The target is an AraC family transcriptional regulator from Flavobacteriales, possibly a single domain of it: MHLTSKYLTTIIRKQTGKSILVWINEAVITQAKSLLKTTNLSVMEIADVLNFAESSLFCRFFKRYTSMTPSAYRGN

The starting binder is an antibody Fv: VH: EVQLVESGGGLVQPGGSLRLSCAASGFTISSYAMTWVRQAPGKGLEWVSVIFTKGTTFYADSVKGRFTISRHNSKNTLFLQMNSLRAEDTAVYYCARTLILGILGVWGQGTTVTVSS VL: DIQMTQSPSSLSASVGDRVTITCRASQSIRSFLNWYQQKPGKAPKLLIFAASNLQTGAPSRFSGSGSGTDFTLTISSLQPEDFATYYCQQAYIIQYITFGQGTKLEIK

The predicted pose of the binder on its target:
């Protein structure tokens, strides 16, 4: 997961005590679904906005959490 | 210490241009999204533009087509090119380091742009 | 665009008071709301992120709550340094970040 900076990870861990990756993953997947359904952004642009190092990493993450590719999700 | 310092503000006539700079220290600007926010005298905060780490950009409708956000990674500096300036662009302009979820965690001190005849 | 409406626009309170400021979004933004404090002549400063998470270094008397469309910022016991303008900011639609109009908190 390359979406989080060390700064944000440190803050969330300090504030919540645990589930920092769970919290971030839930926020990222929620935002990804919204961007796919409500905008015309390319998968590459969405990956950039969500701070993935490459679009392939975003696609794997998205499929892991939703069982769908970003393109399939948008068209569904 | 993480710092952002804006510069390049000044007095300009309507229709003119200015280029604002935001020098970053204590972190690598290419590792973060960067945002410009402005505040007209006596008014609230208005988002202007964002640039993400791979170069995706967005602009507020009020500035789209006139303003261009960019950065020069070797200089560790963010820029805002402002063209076709209008009186309503008069504001203090802040740059901010931007985390996911649009969290503006570190702000510069601002630079003042005045657009007046 | 998602409109953010703060209330009240201004508020007078005494040191030691409990203060509540509200922020309403024109559509659900889930928990993607941030709060900023701005003192006169200074840049804004992040206070709370993602509705309820207190920024490191911010005093524990500040807290945030809410989700969906209705959010609150609470100061449990107002201190002299808390007199400032407070802004909420949505980041649910990252392409169209918007701020509330601000709530100015003044000394009574």
């Amino acid at each position: 997961m390359h979406l989080t900076s060390k700064y944000l990870t440190t803050i969330i861990r300090k504030q919540t005590g645990k589930s920092i990756l769970v919290w971030i993953n839930e926020a990222v997947i929620t935002q990804a679904k919204s961007l796919l359904k409500t905008t015309n952004l390319s998968v590459m642009e969405i990956a950039d906005v969500l701070n993935f190092a490459e679009s392939s990493l975003f696609c794997r993450f998205f499929k892991r959490y939703t069982s769908m590719t970003p393109s399939a999700y948008r068209g569904n | 210490e993480v710092q952002l310092v804006e510069s390049g503000g000044g007095l300009v006539q309507p229709g003119g241009s200015l280029r604002l700079s935001c020098a970053a220290s204590g972190f690598t600007i290419s590792s973060y999204a960067m945002t410009w926010v402005r505040q007209a005298p006596g008014k609230g905060l208005e988002w202007v533009s964002v640039i993400f780490t791979k170069g995706t950009t967005f602009y507020a409708d009020s500035v789209k087509g006139r303003f261009t956000i960019s950065r020069h990674n070797s200089k560790n500096t963010l820029f805002l090119q402002m063209n076709s300036l209008r009186a309503e662009d008069t504001a203090v302009y802040y740059c901010a380091r931007t985390l996911i979820l649009g969290i503006l965690g570190v702000w510069g001190q601002g630079t003042t742009v005045t657009v007046s005849s | 665009d998602i409109q953010m409406t703060q209330s009240p626009s201004s508020l007078s309170a005494s040191v030691g008071d409990r203060v509540t400021i509200t922020c309403r979004a024109s559509q659900s933004i889930r928990s993607f709301l941030n709060w900023y404090q701005q003192k006169p002549g200074k840049a804004p400063k992040l206070l709370i992120f993602a509705a309820s998470n207190l920024q490191t270094g911010a005093p524990s008397r500040f807290s945030g709550s809410g989700s969906g469309t209705d959010f609150t910022l609470t100061i449990s016991s107002l201190q002299p340094e808390d007199f400032a303008t407070y802004y909420c900011q949505q980041a649910y639609i990252i392409q169209y970040i918007t701020f509330g109009q601000g709530t100015k908190l003044e000394i009574k």

Numbering runs sequentially along each chain, without an antibody numbering scheme. Binder residues are labelled VH or VL, and unlabelled residues belong to the target. All structures and binding effects here are computed predictions, however plausible, and none is measured.

The site is mostly helical. In the starting model, CDR-H2 wraps target D48 in hydrogen bonds from VH T53, VH K54, VH G55 and VH T56, while VH F52 and VH F58 rest against neighboring V49. CDR-H3 reaches L8 and W23. The light chain meets Y7, L8, I11 and I12, follows the helical surface through W23, A27, T30 and Q31, and extends to T39 and V49.

## Variant 1: VH T53I, VH T56K and VH I103L

Combining VH T53I and VH T56K in CDR-H2 with VH I103L in CDR-H3 gives a large predicted loss against the starting design. Both threonines originally hydrogen-bond to D48 through side chain and backbone, whereas VH I103 has no stable contact. The variant cannot be placed reliably on the target, so its contacts are unknown. Removing hydroxyls suited to the D48 carboxylate is a likely cause, although the changes are not separated.

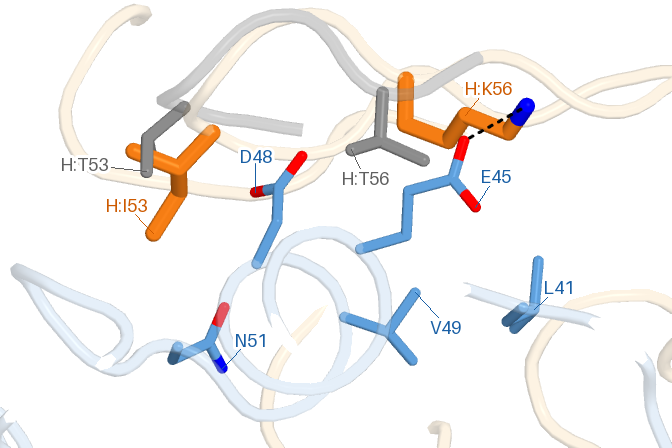
VH T56K and VH T53I near target E45, D48 and V49, with old side chains in gray, new ones in orange and target residues in blue. These views use one predicted model apiece and draw its polar contacts as dashes; the text counts only contacts that most of the models share.

## Variant 2: VL F49Y

The framework change VL F49Y underperforms the starting design in silico. Phenylalanine lies against L8, I11 and I12, but tyrosine only grazes L8, and a new contact between VH I100 and I24 does not compensate. The added hydroxyl probably fits poorly against this aliphatic patch.

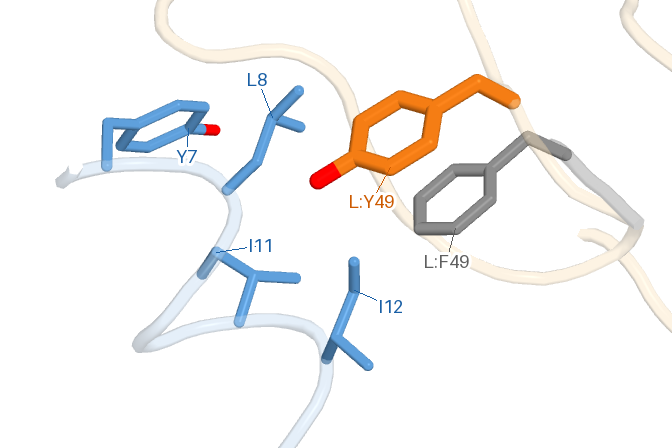
VL F49Y with target Y7, L8, I11 and I12.

## Variant 3: VL Q95L

In CDR-L3, VL Q95L is predicted to diminish binding. Glutamine sits against the loop residue T39, while leucine contacts L35, L41 and V49 instead. This hydrophobic pairing looks favorable, so the contacts do not readily explain the loss. A polar side chain may simply suit the position beside T39 better.

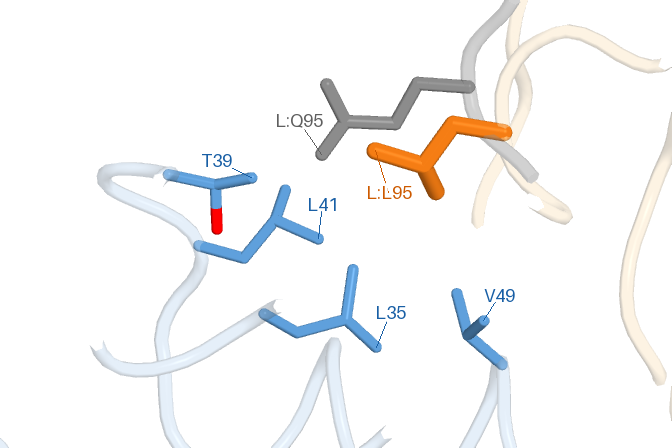
VL Q95L with target L35, T39, L41 and V49.

## Variant 4: VH F52W

Predicted binding is weaker with VH F52W in CDR-H2. Phenylalanine touches both D48 and V49, but tryptophan retains only V49. The larger indole may be unable to settle beside the hydrogen-bonded aspartate.

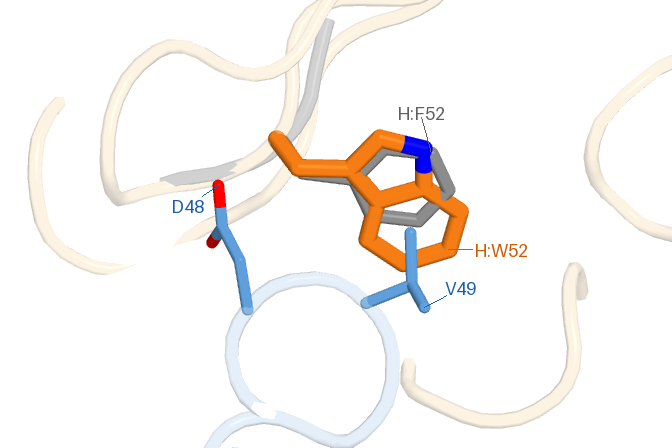
VH F52W beside target D48 and V49.

## Variant 5: VH G55Y

VH G55Y, also in CDR-H2, produces a predicted loss, leaving the starting design as the current lead. Tyrosine preserves the backbone hydrogen bond to D48 and adds contact with M44, so no lost contact accounts for the result. Glycine tolerates backbone angles that strain other residues, and this loop may depend on that freedom.

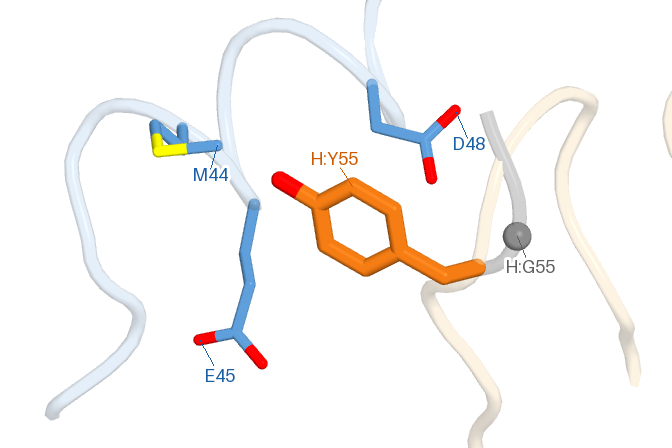
VH G55Y with target M44, E45 and D48.

## Variant 6: VL I94L

The CDR-L3 change VL I94L is predicted to boost binding, and this variant becomes the current lead. Isoleucine contacts V49, and leucine keeps that contact while also reaching Q31. Because the side chains are equal in size and similarly hydrophobic, the gain probably reflects shape, with the branch point moved farther from the backbone.

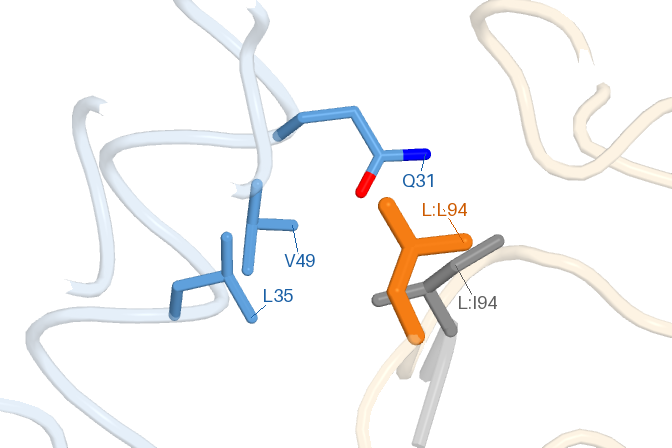
VL I94L with target Q31, L35 and V49.

## Variant 7: VH F52Y, VL Q55H and VL A91T

Together, VH F52Y, VL Q55H and VL A91T outperform the current lead in silico, and all are carried forward. VH Y52 maintains the contacts with D48 and V49, and VL T91 in CDR-L3 retains the backbone hydrogen bond to Q31. In CDR-L2, VL H55 gives up the glutamine's hydrogen bond to Y7 and finds no consistent partner.

These local contacts offer no clear reason for the gain. The binder also shifts on the target, which may improve the fit elsewhere, but no single change can be credited.

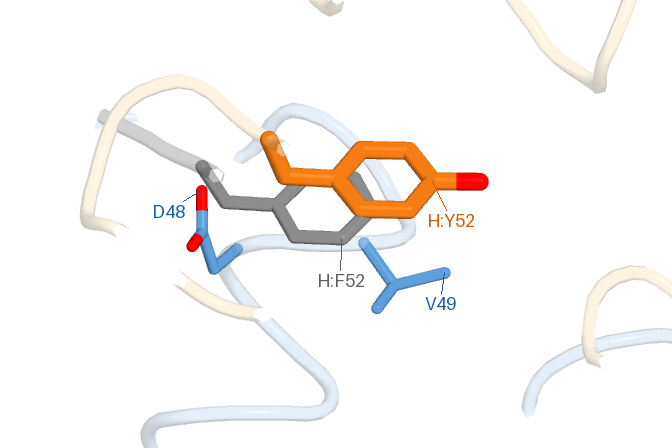
VH F52Y beside target D48 and V49.

## Variant 8: VL N53D, VL T91F and VL L94N

Predicted binding is far weaker when VL N53D, VL T91F and VL L94N are introduced together. VL position 53, in CDR-L2, has no persistent contact before or after, and VL F91 keeps the backbone hydrogen bond to Q31. VL N94 loses the leucine's packing against Q31 and only brushes L35 and T39. That loss is a plausible contributor, but the bulky ring or the added charge could also matter.

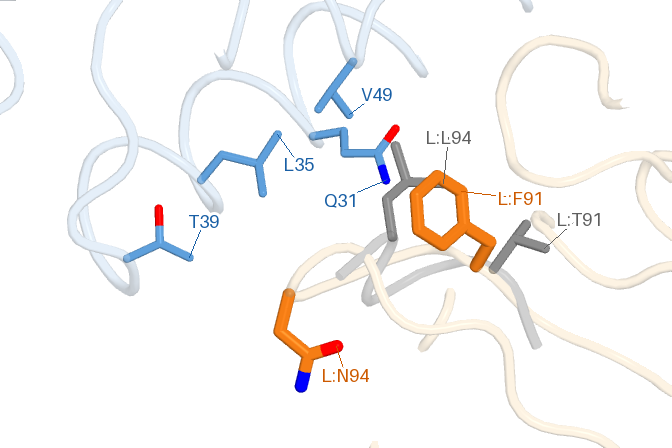
VL L94N and VL T91F near target Q31, L35, T39 and V49, with the old binder superimposed on the new pose.

## Variant 9: VL L54F

VL L54F in CDR-L2 yields a predicted gain and joins the current lead. Leucine makes no lasting contact with the target, whereas phenylalanine lies against S19, I20 and W23. The larger, flat ring appears to bridge a gap to this helix, where isoleucine and tryptophan offer a nonpolar surface to bury.

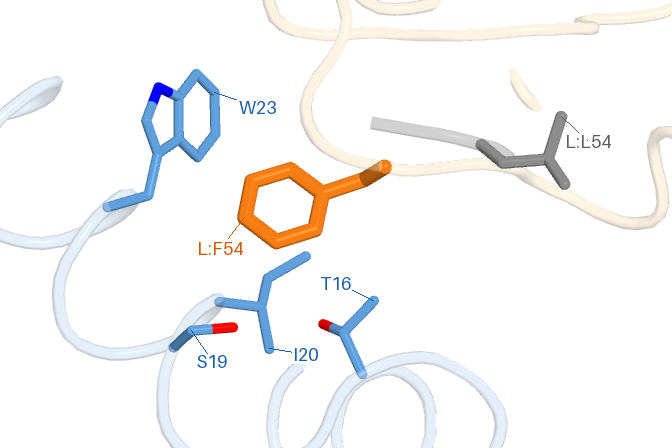
VL L54F near target T16, S19, I20 and W23, with the old binder superimposed on the new pose.

## Variant 10: VH I100Q

With VH I100Q in CDR-H3, the variant underperforms the current lead in silico. Isoleucine nestles against L8 and I24, while glutamine makes only glancing contact with S5, I24, V28, L50 and N51. Elsewhere, VL F49 loses its contacts with I20 and W23, and VL Y92 loses its backbone hydrogen bond to Q31. A polar amide seems to match this hydrophobic spot poorly and may unsettle the light chain's fit as well.

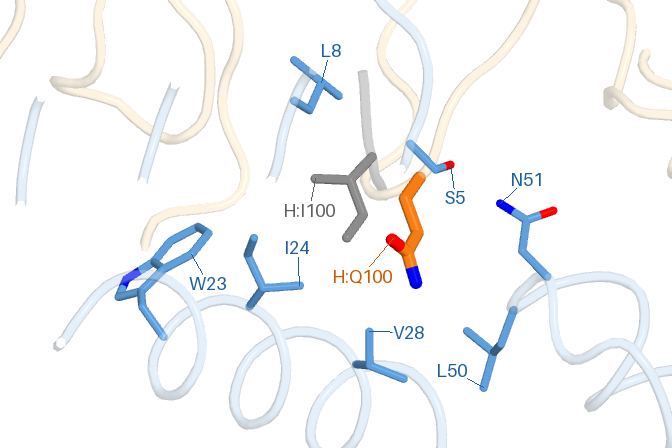
VH I100Q among target S5, L8, I24, V28, L50 and N51.

## Variant 11: VH L99M

The CDR-H3 change VH L99M leaves predicted binding about the same and is not retained. Leucine contacts Y7 and I11, while methionine contacts only Y7. The position apparently tolerates another nonpolar side chain of similar size, even without the I11 contact.

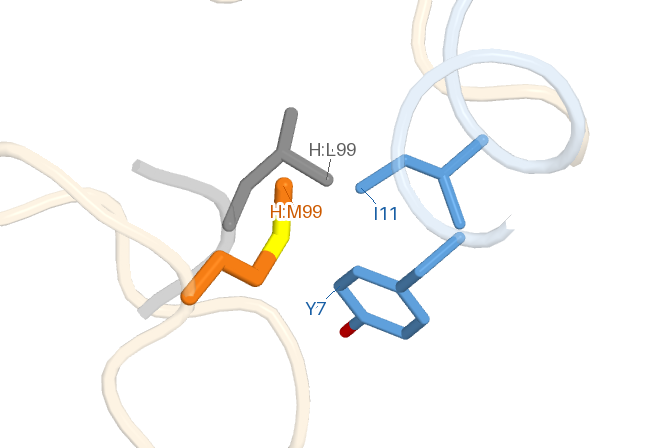
VH L99M beside target Y7 and I11.

## Variant 12: VL N53T

VL N53T in CDR-L2 performs on a par with the current lead in silico, so the lead stands. Asparagine only skims T16, whereas threonine forms a hydrogen bond with it, backbone to backbone. VH I100 also gains contact with W23. These additions bring no evident benefit, showing that a more connected model need not have stronger predicted binding.

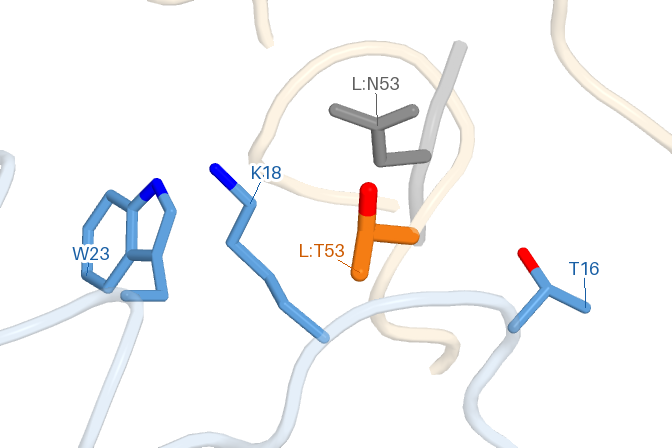
VL N53T with target T16, K18 and W23.

## Variant 13: VH Y32D, VH T56N and VH I100F

The combination of VH Y32D, VH T56N and VH I100F is predicted to diminish binding. VH position 32, in CDR-H1, has no stable contact in either form. VH N56 still hydrogen-bonds to D48 and touches E45, but no longer packs against D48 or V49, and VH G55 loses its backbone bond to D48. VH F100 keeps L8 and I24 and adds target H2, W23, A27 and V28. Meanwhile, VL N53 gains a backbone hydrogen bond with T16, and VL H55 gains both a backbone bond and packing with K14.

A looser hold around D48 may outweigh these additions. Crowding by the new ring or an effect of the new charge is also possible, since no change is isolated.

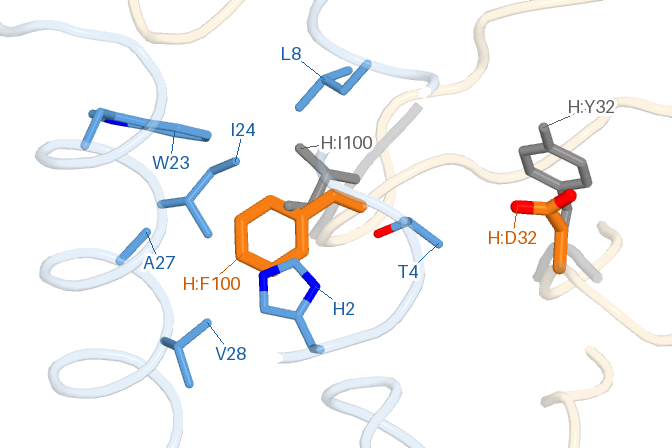
VH I100F and VH Y32D with target H2, L8, W23, I24, A27 and V28.

## Variant 14: VH I100A

Shortening the side chain with VH I100A brings a predicted loss. Where isoleucine engages L8 and I24, alanine scarcely reaches L8. VH L101 also loses contact with A27, although VL F49 gains contact with L8. Taken with the glutamine result, this suggests that the position needs both nonpolar character and enough bulk to fill the space.

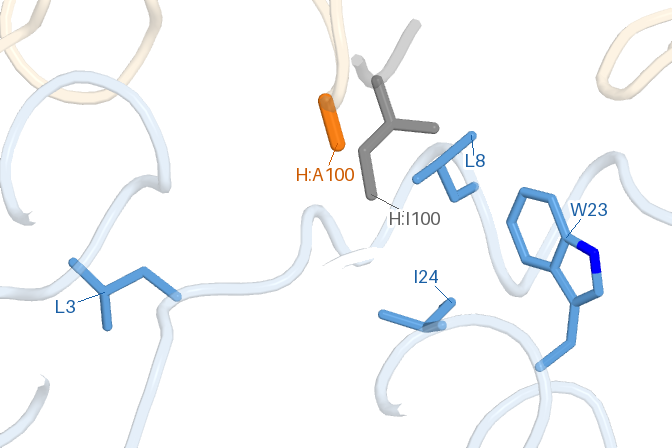
VH I100A with target L3, L8, W23 and I24.

## Variant 15: VL T56N

Predicted binding is essentially unchanged by VL T56N in CDR-L2, and the change is not kept. Threonine has no regular target partner, and asparagine makes only faint contact with I11 and I12. This is consistent with a position at the rim of the interface, where either small polar residue serves.

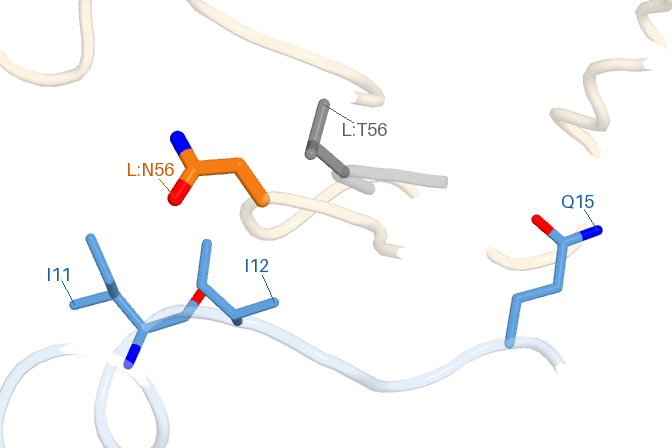
VL T56N near target I11, I12 and Q15.

## The resulting design

The best design overall is variant 9, which carries VH F52Y, VL L54F, VL Q55H, VL A91T and VL I94L. It outperforms the starting design in silico by a wide margin, and its interface is modelled with confidence.

Its sequence is: VH: EVQLVESGGGLVQPGGSLRLSCAASGFTISSYAMTWVRQAPGKGLEWVSVIYTKGTTFYADSVKGRFTISRHNSKNTLFLQMNSLRAEDTAVYYCARTLILGILGVWGQGTTVTVSS VL: DIQMTQSPSSLSASVGDRVTITCRASQSIRSFLNWYQQKPGKAPKLLIFAASNFHTGAPSRFSGSGSGTDFTLTISSLQPEDFATYYCQQTYILQYITFGQGTKLEIK

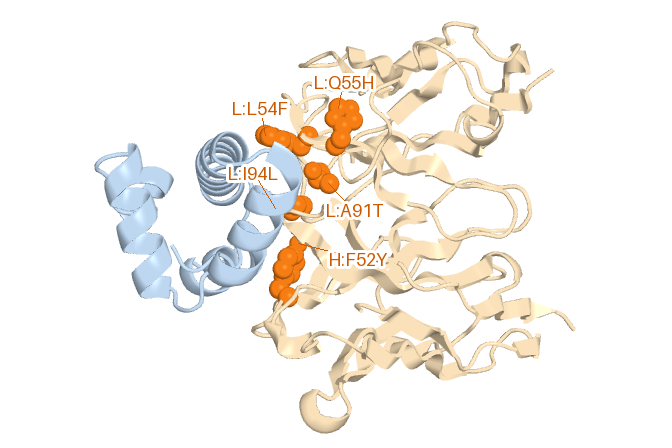
The whole final complex, with the target in pale blue, the binder in pale orange and side chains that differ from the start as orange spheres.

## What the target wants from a binder

The predictions favor a polar anchor at D48, held by the backbone of VH residues 53 to 56 and the hydroxyls of VH T53 and VH T56. Glycine is preferred to tyrosine at VH 55. VH F58 and a single aromatic ring at VH 52 cover the adjacent V49, while tryptophan at VH 52 is disfavored.

Along the target's helices, the models favor well-fitted hydrophobic side chains. VH I100 meets L8 and I24, flanked by VH L99, where methionine is tolerated, and VH L101. Phenylalanines at VL 49 and VL 54 cover I20 and W23, and VL F32 lies across A27, T30 and Q31. Target Q31 also takes backbone hydrogen bonds from VL T91 and VL Y92 and packing from a leucine at VL 94, with glutamine preferred to leucine at VL 95 beside T39.

The predictions argue against disturbing the loop around D48, making VH 100 small or polar, or adding a hydroxyl at VL 49. They favor extending nonpolar packing, as at VL 54 and VL 94, while leaving the existing anchors intact, and they do not reward extra contacts for their own sake.